The target is a type II toxin-antitoxin system RelE family toxin from Bacillaceae.

Target sequence: MSYLANVAFSSKAEKYLRKLDKPSRDRILQAIKKLMQVPPEGDVRLLRGKSDSMRCRVGDFRIIFQQDHENDELKIILIHPRGQVYKNL

Starting minibinder: HPESPEEKRRRFEENSREFEENKKEFFELVKQINESKDKKERRRLLEEKDEVFDALLLLGHLIGKDAEAERLFKILQEVARQQ

This is the structural model for those sequences.
Amino acid sequence: MSYLANVAFSSKAEKYLRKLDKPSRDRILQAIKKLMQVPPEGDVRLLRGKSDSMRCRVGDFRIIFQQDHENDELKIILIHPRGQVYKNL
Amino acid sequence: HPESPEEKRRRFEENSREFEENKKEFFELVKQINESKDKKERRRLLEEKDEVFDALLLLGHLIGKDAEAERLFKILQEVARQQ
């Protein structure tokens, strides 16, 4: 199985990750480790439209990322909570 | 190979156009959700809304409109809190 060698976080993603509680941060970091696989492992889909970006769902969070195969790098662009209202479903 | 100024402008303009299109679709989906009476259809619309919102967050970030994208997110959270 092939892996990307490096991971880079955007400033916004890094800031968000740092303010999460430890269990949530650890869960997201484990998911990121799997996203370094080629192809990425997890609940992964292409973002709406025809962009190069993908998203991975991790519990109540989403990770927006790109696999830069040219530079052997996983780019973590955004990490954010789910925007959907759960208690009305 | 750094991206030329013209390539940056073209990409910014494309992302800006997509941001506005996705914003329109986001609010239309919210309207459809509020009008929906079928649980299965409402669930489908909510999933589509989440996908459109994920795109809005990325596009907002890429064009320097993080504040507007975050404001849309806060509107969603406030609606959830009231319902």

Every structure and binding effect described here was predicted by computation, and none was measured.

We began with V52T/L58K in the binder's second helix. The outcome was a predicted loss of binding, and the starting design remained the incumbent. V52 had rested against the target's R48, and L58 against its hydrophobic L47, I64 and I77. The candidate had no reliable pose. Putting a charged lysine on that greasy patch was plausibly costly, but the two swaps were not separated.

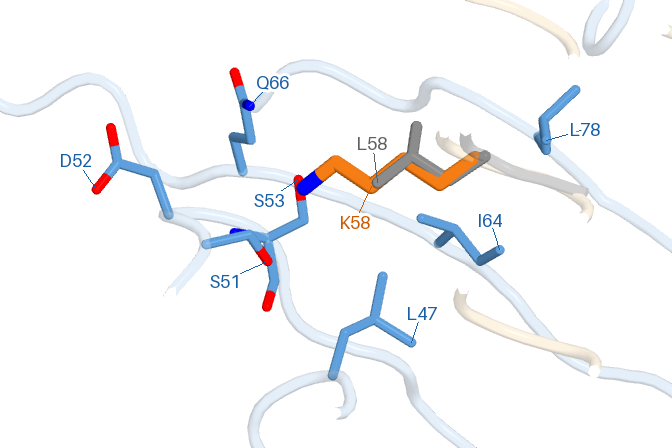
L58K laid onto the earlier design's pose near target L47, I64 and Q66, with the old side chain gray, the new one orange and target residues blue. Dashes in these pictures mark polar contacts in a single prediction; the discussion ignores those that don't recur across predictions.

Within the same helix, the D54P change decreased the binder's predicted affinity. The aspartate had formed a salt bridge with the target's R62 and a hydrogen bond to its H80. With proline, the model could not place the binder confidently. Proline removes the charge and also tends to break helices, so either could have mattered.

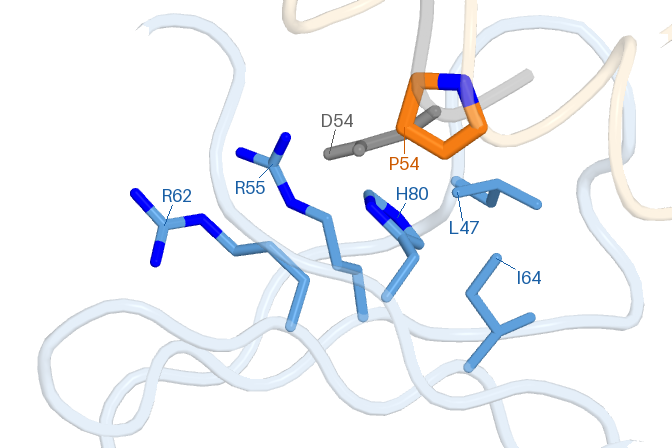
D54P beside target R55, R62 and H80.

According to the structural model, D54V decreased binding. Valine keeps the backbone hydrogen bond that proline sacrifices, yet the pose was again uncertain. That pointed toward the side chain, since valine has nothing polar to offer the target's R62 or H80.

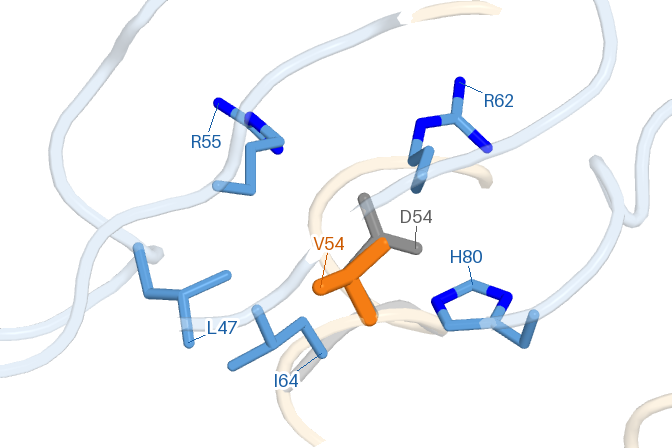
D54V laid onto the earlier design's pose, near target R55, R62 and H80.

The outcome of D54N was a predicted loss of binding, with no dependable pose. Now, asparagine is nearly the shape of aspartate and can still form hydrogen bonds, but it is neutral. What all three replacements lacked was negative charge, so the salt bridge to the target's R62 was probably what counted. We kept D54.

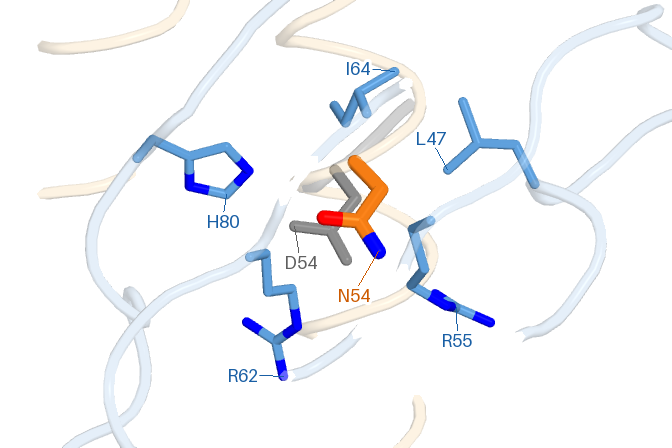
D54N laid onto the earlier design's pose, with target R55, R62 and H80.

In the binder's third helix, the R71K change did not appreciably alter predicted affinity. Neither side chain made lasting contact with the target, and the positive charge was preserved, so little had changed. The incumbent stayed.

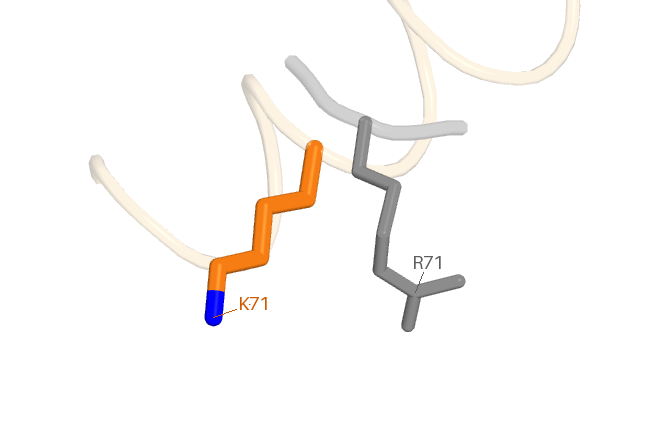
R71K, with no target residue close enough to be drawn.

According to the model, H61F greatly increased binding. Histidine, in the second helix, had lain against the target's K12 and L78; phenylalanine kept those contacts and reached I77 as well. A larger, nonpolar ring presumably suited these hydrocarbon surfaces better. Elsewhere, the binder's F53 and L57 settled against target R62 and its D50 paired with target R57, although its E70 lost a salt bridge to K12. This candidate became the incumbent.

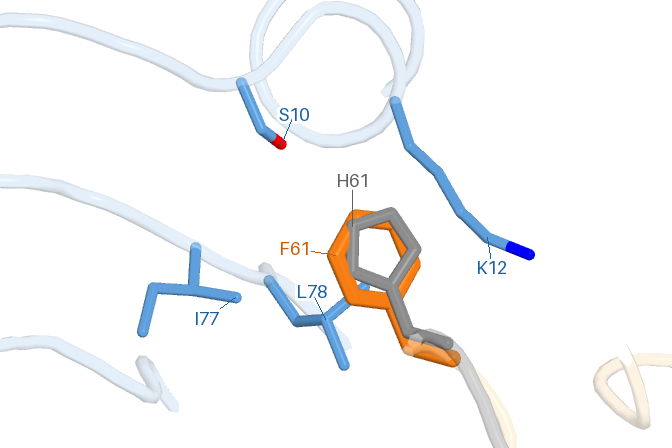
H61F among target S10, K12, I77 and L78.

The outcome of F53D, also in the second helix, was a large predicted loss of binding. The phenylalanine had lain against the target's R62, and without it no convincing pose emerged. You might expect an acid to suit an arginine. But arginine also offers a flat face for packing, and the ring apparently served better here than another charge. F53 stayed.

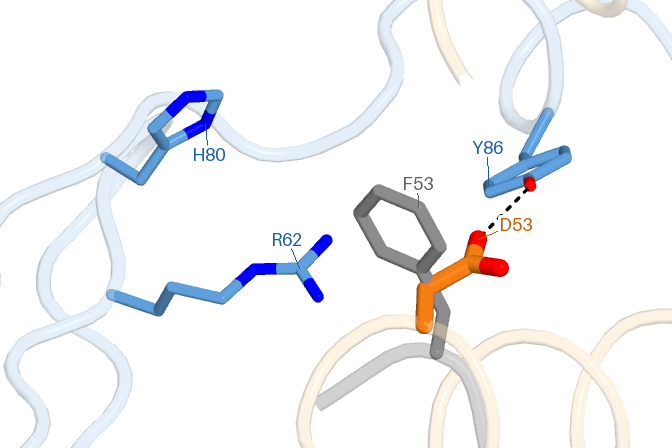
F53D near target R62, H80 and Y86.

Within the binder, the L58Y change sharply decreased predicted affinity. Leucine had touched the target's L47 and I77. Tyrosine kept both, added K50, S53 and I64, and hydrogen-bonded to S53 and Q66. But look along the helix: the binder's F53 and L57 came away from target R62, and L57 also left I64, even as the binder's E48, D50 and D54 gained polar contacts. The bigger ring may have won its own contacts at the expense of its neighbors' packing in this design. We kept the incumbent.

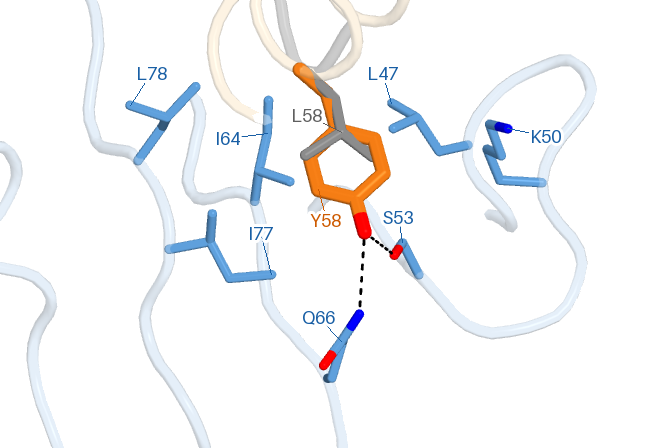
L58Y with target L47, K50, S53, I64, Q66 and I77.

According to the structural model, K8R/F73L greatly decreased binding. K8, in the first helix, had no persistent target contact, whereas F73, in the third, had covered the target's H80, P81, R82 and G83. The candidate could not be placed reliably. Losing that broad ring was the likelier cause, although the paired swaps left the question open, and neither was kept.

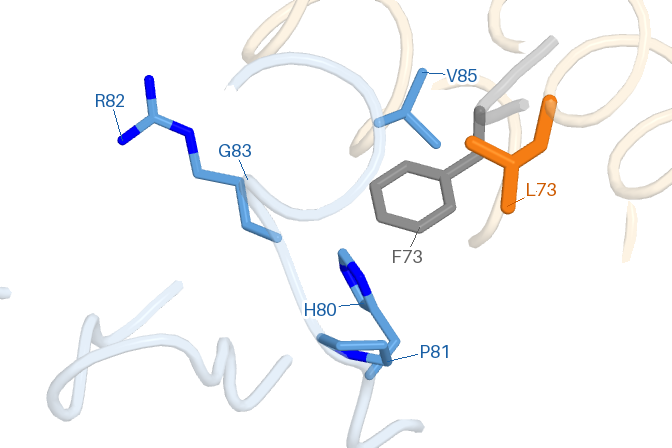
F73L beside target H80, P81, R82 and G83.

The outcome of L57V was a large predicted loss of binding. From the second helix, this leucine had reached the target's R62, I64 and H80. Valine is shorter and less comfortable in a helix, and it yielded no trustworthy pose. Being hydrophobic was apparently not enough, and the leucine stayed.

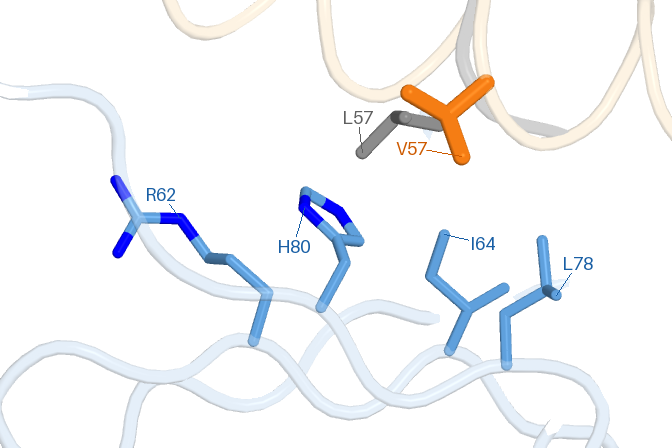
L57V near target R62, I64, L78 and H80.

In the binder's second helix, the R42E change sharply decreased predicted affinity and left the pose uncertain. The arginine had only grazed the target's L89, so the contacts did not explain this. Reversing the charge might have disturbed the binder itself, but that is a guess. R42 remained.

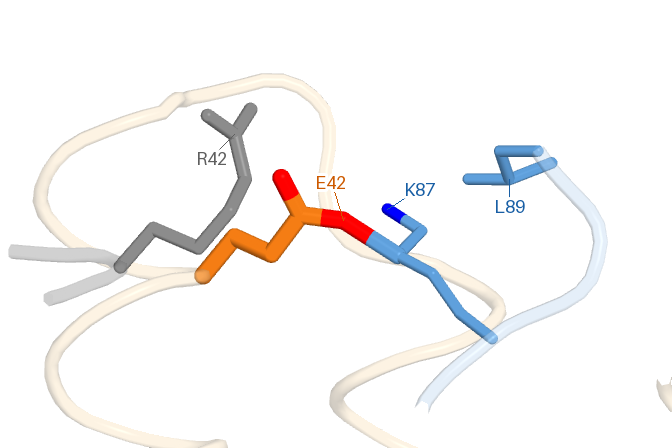
R42E near target K87 and L89.

According to the model, F73W left binding essentially unaffected. Tryptophan covered the same target stretch as phenylalanine, H80 through G83, while the binder's A80 lost contact with target V85. The site seemed to accept a larger ring without rewarding it, so the incumbent kept F73.

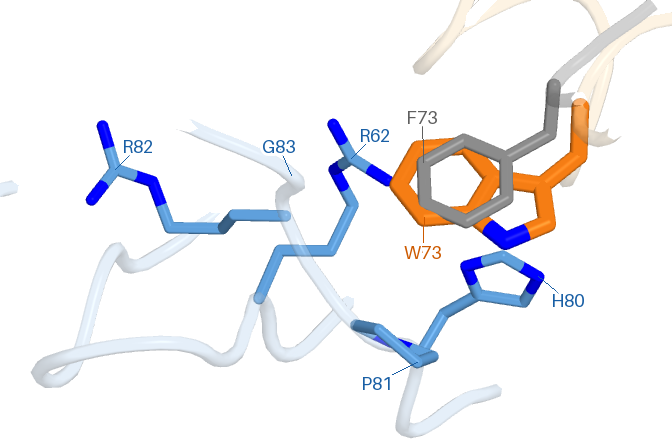
F73W against target H80, P81, R82 and G83.

The outcome of F61I/Q83L was a large predicted loss of binding. Q83, at the binder's tip, had made no stable target contact, while F61 had sat against the target's K12, I77 and L78. The model found no convincing arrangement for this candidate. A branched isoleucine may not have covered what the ring did, though we could not assign the loss to either swap alone. Both were dropped.

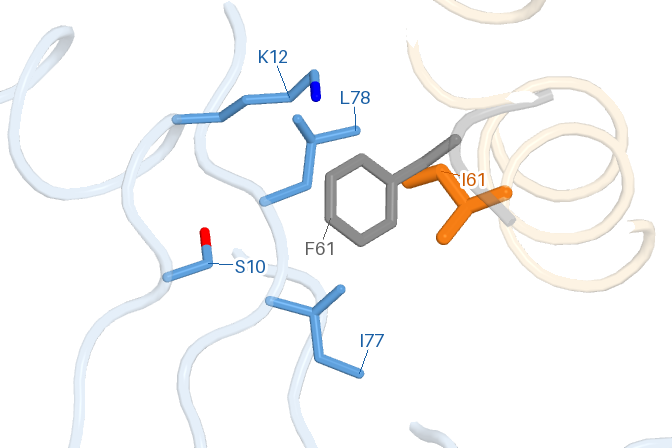
F61I among target S10, K12, I77 and L78.

Within the binder, the A55Y change sharply decreased predicted affinity. This second-helix alanine had only brushed the target's L47 and R48, which might look like a gap waiting to be filled. Yet with tyrosine there, the model could not settle on a pose. The helix probably passed too close to that target loop to leave room for a ring, and we kept the alanine.

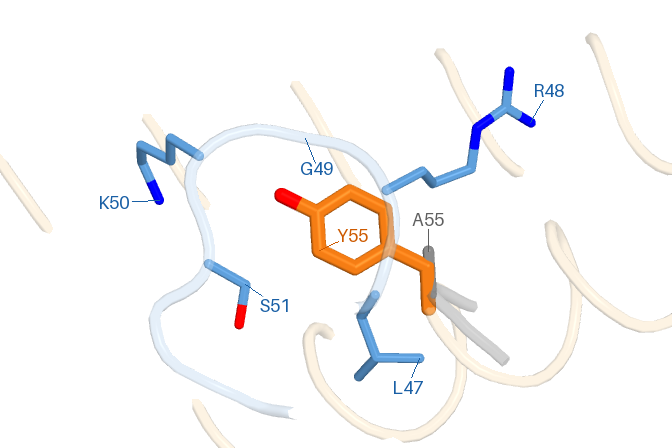
A55Y beside target L47, R48, G49 and K50.

According to the structural model, K49L greatly increased binding. This second-helix lysine had packed against the target's Y86 and hydrogen-bonded to it. Leucine made no lasting target contact, and the only new contact was between binder L57 and target L78, which hardly explained so large a gain. Perhaps leucine steadied the binder's fold, or perhaps shedding a positive charge helped near so many target arginines. This candidate became the incumbent.

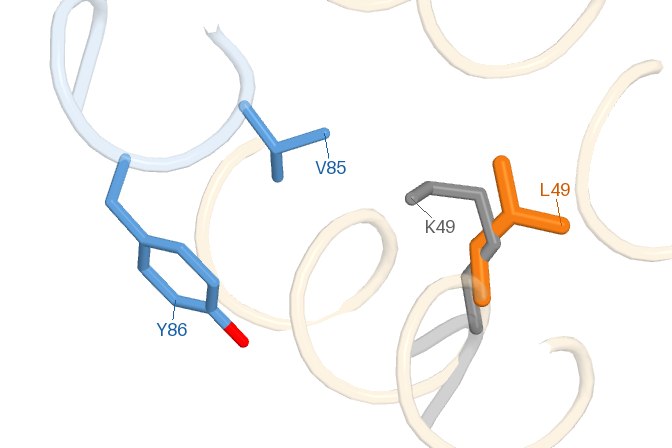
K49L near target V85 and Y86.

The outcome of L57Y was a large predicted loss of binding. Leucine had lain against the target's R62, L78 and H80, and tyrosine held on to only the last two. Its neighbors shifted too: the binder's F53 left target R62, D50 lost its salt bridge to R57, and D54 stopped packing against R55, although it gained a salt bridge to R82. With both the smaller valine and the larger tyrosine faring poorly, this position seemed to need something of leucine's size and shape. The incumbent stayed.

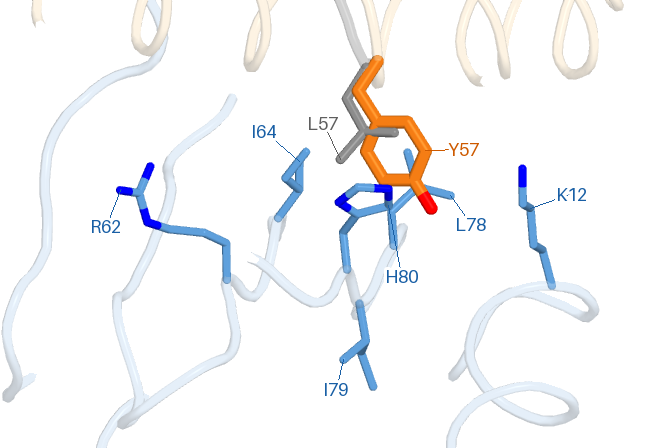
L57Y among target R62, I64, L78 and H80.

In the binder's second helix, the E48N change left predicted affinity about where it was. Glutamate had formed a salt bridge with the target's R48, and asparagine made only glancing contact with it. Compare that with D54, where losing the charge was costly. This bridge seemed dispensable, perhaps because the binder's E25 could also pair with that arginine. With nothing gained, we kept E48.

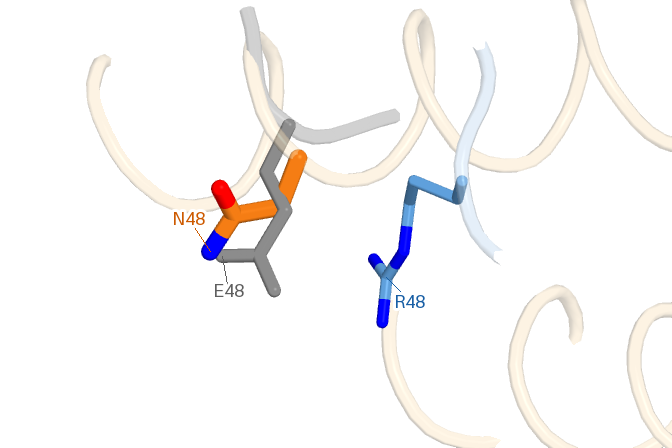
E48N next to target R48.

According to the model, L58Y/G60A increased binding. Leucine had packed against the target's L47, I64 and I77. Tyrosine kept those, reached K50 and S53, and again hydrogen-bonded to S53 and Q66. This time the neighbors gave up no contacts, and the binder's D54 gained packing against target R62. Position 60 made no lasting target contact before or after, but alanine favors a helix more than glycine does, and a firmer helix may have accommodated the ring. Remember, though, that K49L had also arrived since tyrosine was first tried, so we could not say which change made the difference. This candidate became the incumbent.

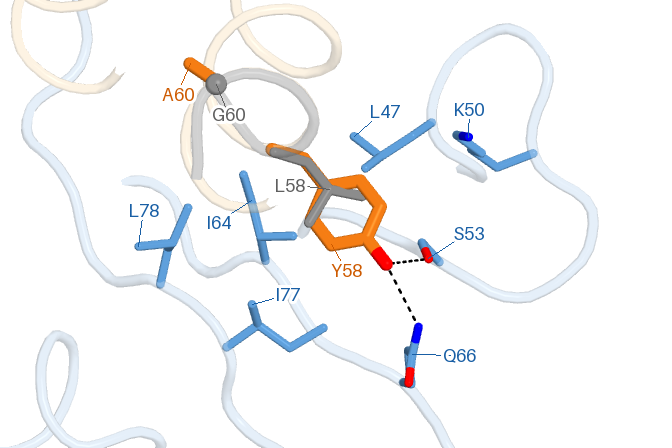
L58Y/G60A with target L47, K50, S53, I64, Q66 and I77.

That candidate was the best overall. It carried K49L, L58Y, G60A and H61F, all in the second helix, had a confidently modelled interface, and was predicted to bind far better than the starting design.

Final minibinder: HPESPEEKRRRFEENSREFEENKKEFFELVKQINESKDKKERRRLLEELDEVFDALLYLAFLIGKDAEAERLFKILQEVARQQ

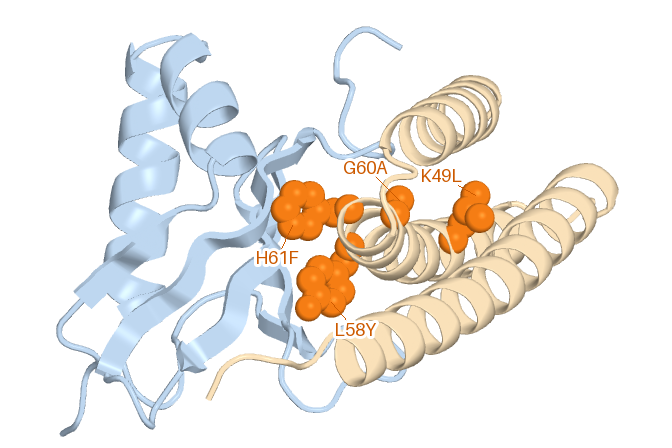
The whole final complex, with the target pale blue, the binder pale orange and the side chains that differ from the start as orange spheres.

So what did this target want? The predictions favored a helix with acids along one stretch and closely fitted hydrophobic side chains along the next. The binder's E47, D50, E51 and D54 faced the target's cluster of R45, R55, R57, R62 and R82. Of those acids, only D54 was tested, and it appeared to need its charge. Beside them, the predictions favored a ring at binder position 53 against target R62 and H80, leucine at 57 against I64, L78 and H80, and phenylalanine at 61 against K12, I77 and L78. From the third helix, either phenylalanine or tryptophan at 73 covered the target's H80 through G83. Tyrosine at 58 combined packing with hydrogen bonds, but was favored only in the design that also carried L49 and A60.

The predictions went against removing the charge at binder position 54, putting an acid at 53 or 42, crowding position 55, and replacing L57 with either valine or tyrosine. Above all, they favored swaps that preserved the neighbors' packing around the target's R62, and extra contacts at a single position did not guarantee a better design.